# Redesigning a nanobody against HigB

The target is the mRNA interferase HigB from Planctomycetota.

Target sequence: MRVISKSRLRQFWELANQGDSKGPLSAWYTHVSDISVAWQNWGDVKSTFGNADLVGNCVVFNIGGNKYRLITRILYPSQKVFILKVMTHKEYDQDKWKEECGCFSGPPEKPEKRSTKKASPKRKGNKR

Starting nanobody, numbered sequentially along its chain: EVQLVESGGGVVQPGGSLRLSCAASGFTFRSPLMYWYRQAAGIERELIASIANSGAADYVDSVKGRFTISRDNSENTMYLQMNSLRAEDTGLYYCAATSLREILRLTPSYWGQGTLVTVSS

This is the structural model for those sequences.
């Protein structure tokens, strides 16, 4: 999937006392940005990362066990993952991020409906 | 059972080169992320390089430009090419790996026994 953007991860791990987040954040970025990772829904995300949480329109990843939280917005039709915020568990527990990241602003992104649902199950295999 | 086996350690002079290998076995799927750690005497293990399934690599500053990590996914084997070796590179070098389920942990779940690298004149 297309991840937007790695710079927010780097800004976080370059802060004082957050340097141990570089390893697991880089691992998350590298995995999710791989062309073979094509999440179509929340179920796909949860299958990959069993400890991820869906909070309104936000997907929350646990980084370094319980030490850090990565807040994202995933647009499944466009195959984009937006990095909204990275924080410590202390900051996460204050719940200010829900409003700051707009997790409950607007309707959830709806799955794209295809007109060929029953007639043409053909695939776009050669453009990936 | 997952097993990681390092090889290629030895004694080398300053400025010399070594190539380490790590063969991984027992994974149902290829490990999504593999690592090289090193441990000097009296110091905790430190991460020095990592490589993803895609070949994307990352390094600590002390080895950037001198060390190159690579992997062969068809053999589930990882390598570390170490050039311009210095006395401070002396230590026990560990291969480590993670599963997809555990990729976000601070430390890897699987470890080799280590291979000794000695840089001395």
């Amino acid at each position: 999937m297309r991840v937007i953007s790695k710079s927010r991860l780097r800004q976080f791990w370059e802060l004082a006392n957050q340097g141990d987040s570089k390893g697991p954040l880089s691992a998350w970025y590298t995995h999710v940005s791989d062309i073979s990772v094509a999440w179509q829904n929340w179920g796909d995300v949860k299958s990959t990362f069993g400890n991820a949480d869906l909070v309104g329109n936000c997907v929350v990843f646990n980084i370094g066990g319980n030490k850090y939280r990565l807040i994202t917005r995933i647009l499944y039709p466009s195959q984009k993952v937006f990095i909204l915020k990275v924080m410590t568990h202390k900051e996460y527990d204050q719940d200010k991020w829900k409003e700051e990241c707009g997790c409950f602003s607007g309707p959830p992104e709806k799955p794209e409906k295809r007109s060929t649902k029953k007639a043409s199950p053909k695939r776009k295999g050669n453009k990936r | 059972e997952v097993q990681l086996v390092e090889s290629g350690g030895g004694v080398v002079q300053p400025g010399g080169s070594l190539r380490l290998s790590c063969a991984a076995s027992g994974f149902t799927f290829r490990s999504p992320l593999m690592y090289w750690y090193r441990q000097a005497a009296g110091i905790e293990r430190e991460l020095i390089a990592s490589i993803a399934n895609s070949g994307a690599a990352d390094y600590v500053d002390s080895v950037k430009g001198r060390f190159t990590i690579s992997r062969d996914n068809s053999e589930n084997t990882m390598y570390l090419q170490m050039n311009s070796l210095r006395a401070e590179d002396t230590g026990l070098y560990y291969c480590a790996a993670t599963s997809l389920r555990e990729i976000l942990r601070l430390t890897p779940s699987y470890w080799g026994q280590g291979t000794l690298v000695t840089v001395s004149s």

All structures and binding outcomes here are computational predictions, and none comes from an assay.

## Round 1: S54Y+I103K

Our model estimates that S54Y+I103K diminishes binding, so the starting nanobody remains the working design. Binder Ser54, in CDR2, only grazes target Asp34, while Ile103, in CDR3, rests against target Ala27, His31 and Phe49. The variant cannot be placed reliably on HigB. A charged lysine probably suits that largely nonpolar patch poorly, but either substitution could be responsible.

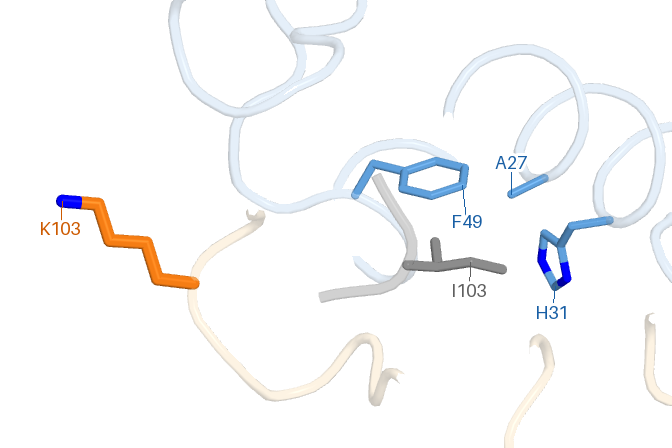
I103K overlaid on the earlier design's pose, with the old side chain gray, the new one orange, and target Ala27, His31 and Phe49 blue. Here and below, any dashes link polar atoms that lie close in one sampled model; the text counts only contacts that most of the models share.

## Round 2: S54R

The S54R variant is predicted to engage the target far more strongly, and it becomes the working design. Where serine hardly reached target Asp34, arginine lies against Asp34 and Ile35 and makes a backbone hydrogen bond to Asp34. Binder Gly55 and Ala56 gain backbone hydrogen bonds to the same aspartate, and binder Ala52 settles against it. The benefit seems to come from seating this whole stretch of CDR2, with no salt bridge appearing.

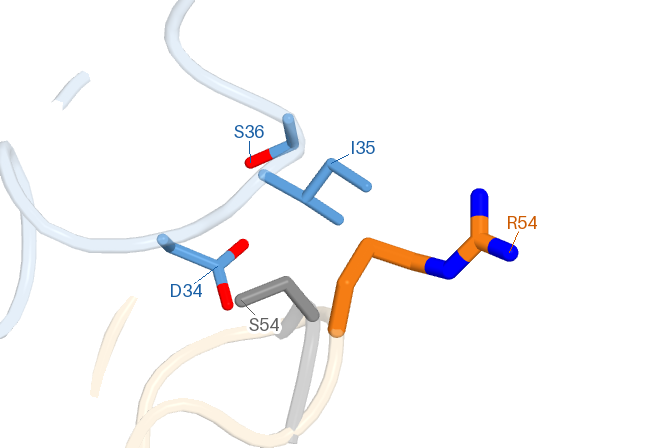
S54R with target Asp34, Ile35 and Ser36, the old binder overlaid on the new pose.

## Round 3: Y35F+L100I

When Y35F+L100I is modeled, the complex is destabilized, and neither substitution is kept. Binder position 35, in CDR1, contacts target Ala27 with or without its hydroxyl. In CDR3, Leu100 leans on target His31 and Thr48, whereas isoleucine only brushes Thr48. That lost packing may be the cost, even though binder Leu33 picks up contact with target His31.

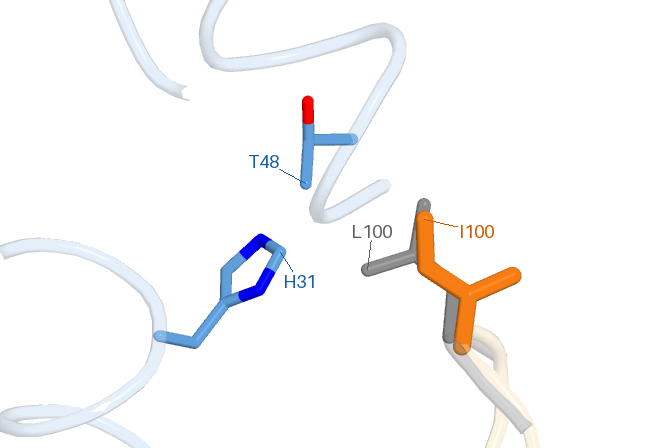
L100I with target His31 and Thr48.

## Round 4: L104W

The L104W form is expected to grip the target far less tightly and is dropped. Binder Leu104, in CDR3, nestles among target Trp28, Phe49 and Ile63, and its backbone hydrogen-bonds to that of target Gly64. With tryptophan, no dependable binding arrangement emerges. The indole is probably too bulky for this hydrophobic site.

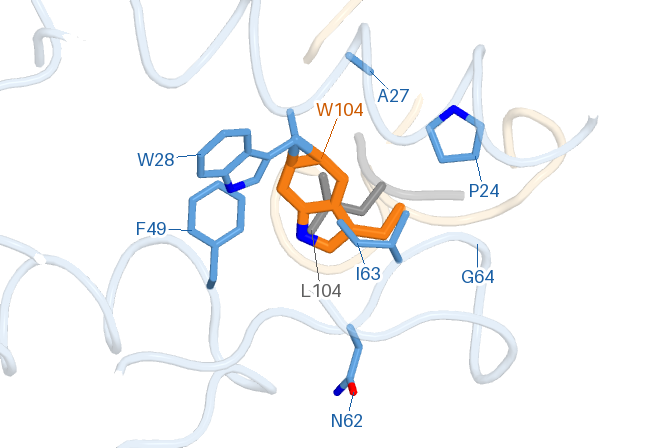
L104W among target residues including Trp28, Phe49, Ile63 and Gly64.

## Round 5: N53Y+G55Y

Predicted binding improves after N53Y+G55Y, and both CDR2 substitutions are carried forward. Binder Tyr53 skims target Asp34 as asparagine did, and Tyr55 retains glycine's backbone hydrogen bond to it. Binder Arg54 even loses its packing against that aspartate. The contacts do not explain the gain, and neither tyrosine can be credited alone.

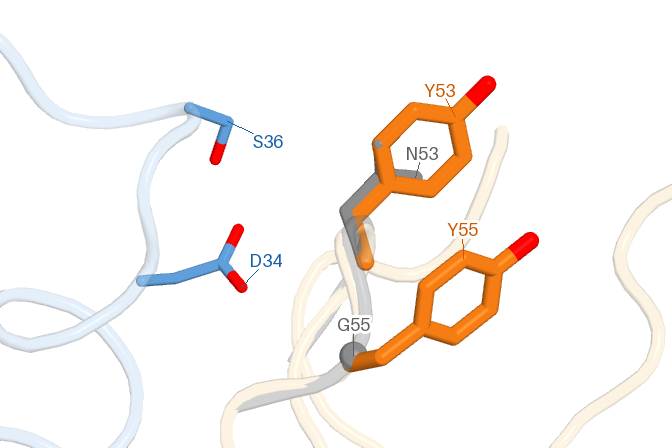
N53Y+G55Y with target Asp34 and Ser36.

## Round 6: Y53N+Y59A

Our model estimates that Y53N+Y59A sharply diminishes binding, so both tyrosines stay. Binder position 53 trades a faint contact with target Asp34 for one with Thr30. In the same loop, Tyr59 makes a backbone hydrogen bond to target Lys6, but alanine holds no lasting contact.

Binder Leu33 and Ala52 also let go of target Thr30, and Ala52 of target Asp34, although binder Ile103 gains contact with target Ala27. Alanine has the same backbone groups as tyrosine, so these losses suggest that CDR2 shifts.

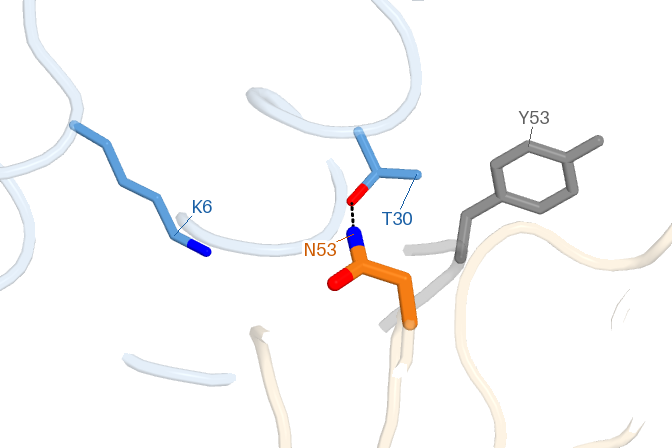
Y53N with target Lys6 and Thr30, the old binder overlaid on the new pose.

## Round 7: A57T

The A57T variant is predicted to engage the target about as strongly as the working design, which keeps Ala57. Either residue at this CDR2 position only just reaches target Thr30, suggesting room for a small change. Binder Lys64 no longer sits near the like-charged target Lys6, with no evident benefit.

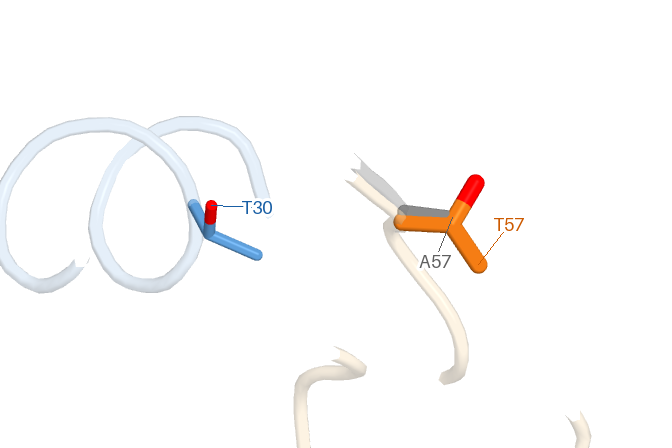
A57T with target Thr30.

## Round 8: D58E+I103T

When D58E+I103T is modeled, the complex is greatly destabilized, and the pair is discarded. Binder Asp58, in CDR2, forms a salt bridge with target Lys6 and fits against Lys6, Tyr29 and Thr30. Binder Ile103 meets target His31 and Phe49. The variant has no trustworthy placement. Glutamate keeps the charge but extends its reach, while threonine is smaller and more polar than isoleucine, so either could spoil the fit.

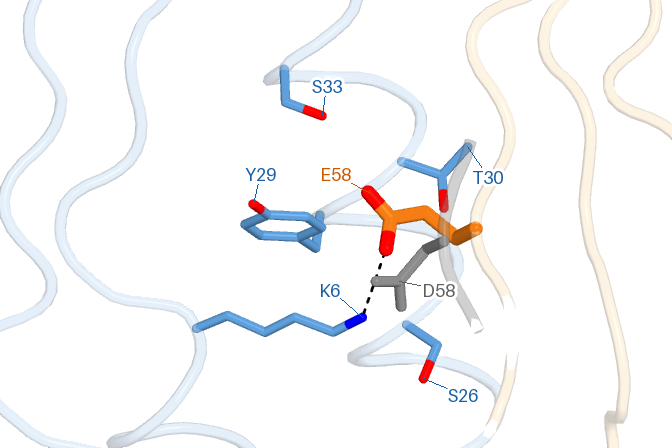
D58E with target Lys6, Ser26, Tyr29, Thr30 and Ser33.

## Round 9: E102N

The E102N form is expected to grip the target far less tightly, so binder Glu102 stays. Neither residue at this CDR3 position makes a persistent target contact. The only other change separates binder Lys64 from target Lys6, which should be harmless. The contacts leave the loss unexplained, though glutamate might support the loop's shape or charge balance.

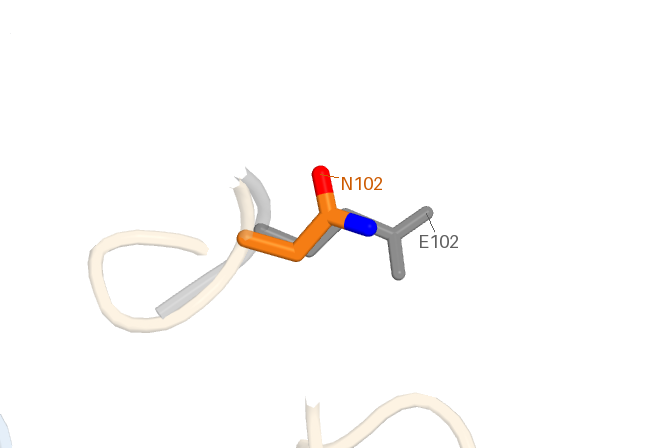
E102N, with no target residue close enough to be drawn.

## Round 10: P32H+L100P

Predicted binding improves after P32H+L100P, and both join the working design. In CDR1, Pro32 lightly touches target His31, while histidine makes no stable contact. In CDR3, Pro100 replaces leucine's packing with glancing contacts to target His31, Thr48 and Phe49.

The visible gain lies elsewhere: binder Tyr53 now hydrogen-bonds to target His31 and presses against His31 and Asp34. Meanwhile, binder Asp58 loses contact with target Thr30, and binder Lys64 leaves the vicinity of target Lys6. The pair may let the loops settle in a way that favors Tyr53, but their contributions cannot be separated.

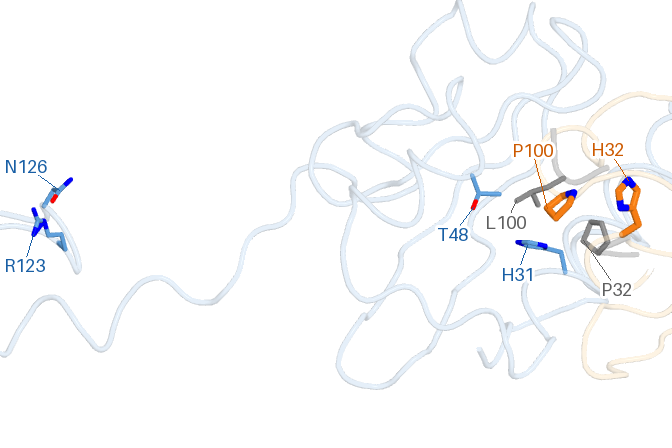
P32H+L100P with target His31, Thr48, Arg123 and Asn126.

## Round 11: D58S

Our model estimates that D58S diminishes binding, so binder Asp58 is retained. Serine gains a hydrogen bond to target Thr30 but gives up the salt bridge to target Lys6 and the packing against Lys6 and Tyr29. A neutral hydroxyl apparently cannot replace a carboxylate beside this lysine.

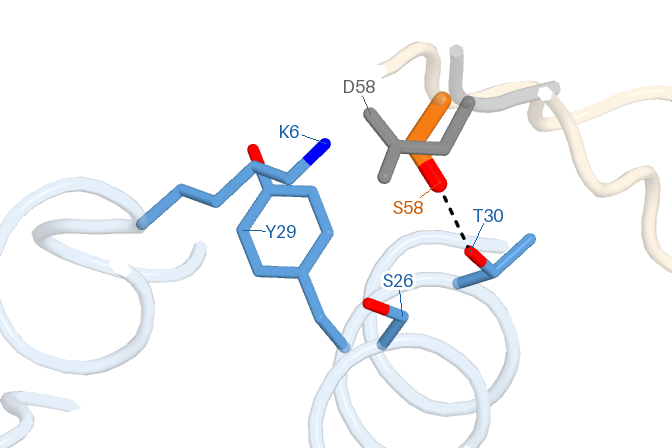
D58S with target Lys6, Ser26, Tyr29 and Thr30.

## Round 12: L33F+D58H

The L33F+D58H variant is predicted to engage the target far less strongly and is set aside. Binder Leu33, in CDR1, lies against Ala27 and Thr30 on a target helix, while binder Asp58 pairs with target Lys6. How the variant would sit is uncertain. Phenylalanine may crowd the helix, histidine removes the negative charge, and both could contribute.

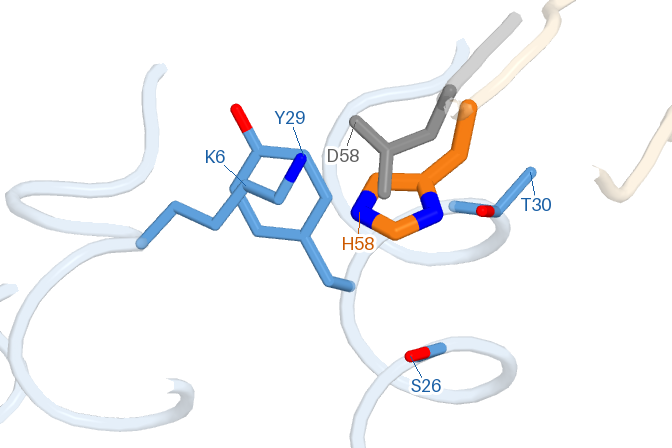
D58H with target Lys6, Ser26, Tyr29 and Thr30.

## Round 13: Y53N

When Y53N is modeled alone, the complex is severely destabilized, so binder Tyr53 stays. The tyrosine supplies a hydrogen bond to target His31 and packing against His31 and Asp34. With asparagine, no convincing complex forms, probably because it lacks the ring's reach and surface. Asparagine is the starting residue here, which suggests that the design has come to depend on the tyrosine.

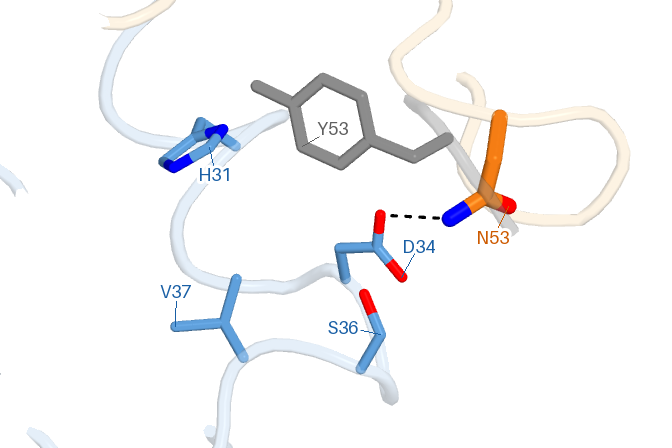
Y53N with target His31, Asp34, Ser36 and Val37.

## Round 14: D58P+I103R

The D58P+I103R form is expected to grip the target far less tightly and is not kept. Its placement is too uncertain to read new contacts. Proline removes the binder's charge partner for target Lys6 and constrains the backbone. Arginine brings a long, charged chain to where binder Ile103 meets target Ala27, His31 and Phe49. Either could account for the loss.

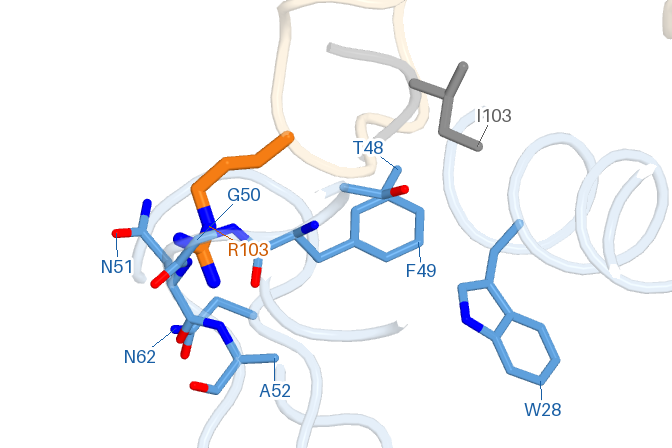
I103R overlaid on the earlier design's pose, with target residues including Trp28, Thr48, Phe49 and Asn62.

## Round 15: I103V

Predicted binding deteriorates markedly after I103V, so binder Ile103 remains. Valine, just one carbon smaller, keeps the packing against target Phe49 but loses Ala27 and His31. Binder Arg54 also loses contact with target Ser36. Hydrophobicity alone seems insufficient here: the side chain apparently has to span the patch.

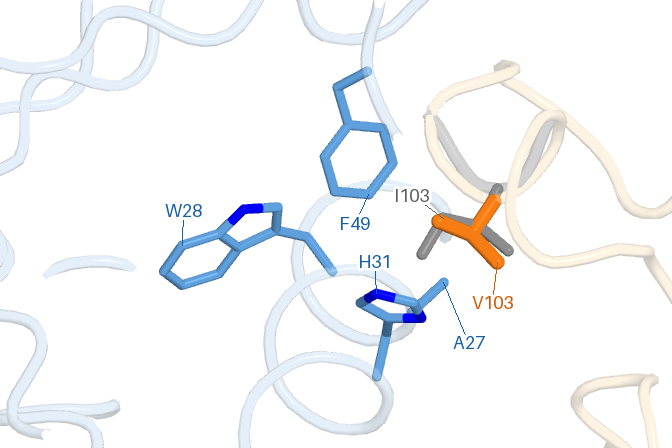
I103V with target Ala27, Trp28, His31 and Phe49.

## Round 16: R105V

Our model estimates that R105V greatly diminishes binding, and the working design is unchanged. Binder Arg105, in CDR3, only brushes target Pro24 and Gly64, yet the valine variant finds no reliable position on HigB. Such light contacts do not explain the loss. Removing the charge or adding a branch near the backbone might disturb the loop.

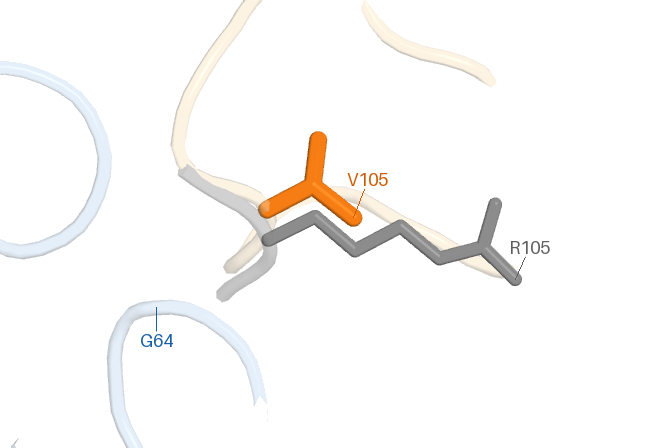
R105V with target Gly64.

## The final design: P32H+N53Y+S54R+G55Y+L100P

The best design overall is the one reached in round 10. It is predicted to bind far better than the starting nanobody, and its interface is modeled with confidence.

Final sequence: EVQLVESGGGVVQPGGSLRLSCAASGFTFRSHLMYWYRQAAGIERELIASIAYRYAADYVDSVKGRFTISRDNSENTMYLQMNSLRAEDTGLYYCAATSPREILRLTPSYWGQGTLVTVSS

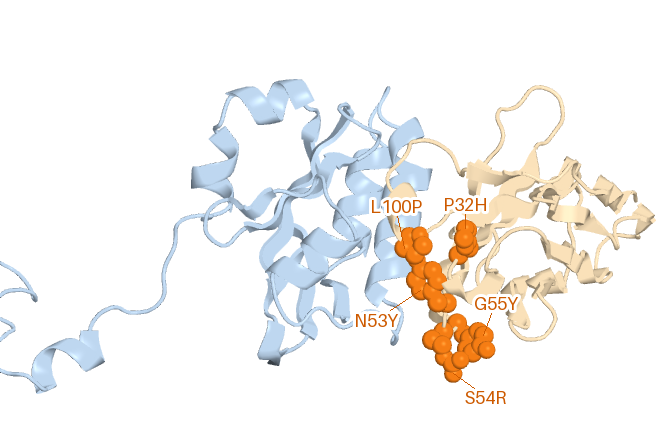
The whole final complex, with HigB pale blue, the binder pale orange, and side chains that differ from the start as orange spheres.

## What HigB wants from a binder

In CDR3, the predictions favor closely sized aliphatic side chains. Binder Ile103 spans target Ala27, His31 and Phe49, while binder Leu104 fits among target Trp28, Phe49, Phe61 and Ile63 and hydrogen-bonds to the Gly64 backbone. Binder Leu106 extends the contact to target Asp20 and Gly64. From CDR1, Leu33 and Tyr35 cover the target helix at Ala27.

In CDR2, they favor arginine at 54, lying along target Ile35 and Ser36, with backbone hydrogen bonds from binder residues 54 to 56 to target Asp34. They also favor tyrosine at binder position 53, to pack and hydrogen-bond with target His31, and aspartate at 58, opposite target Lys6. Binder His32, Tyr55 and Pro100 are supported only as members of paired substitutions.

The predictions argue against shrinking binder Ile103, enlarging Leu104 to tryptophan, neutralizing Asp58 or returning Tyr53 to asparagine. Polar or charged residues at binder position 103 also look unpromising, though they appear only alongside other substitutions. Finally, they favor keeping binder Glu102 and Arg105, which make little direct contact yet are costly to replace in the models.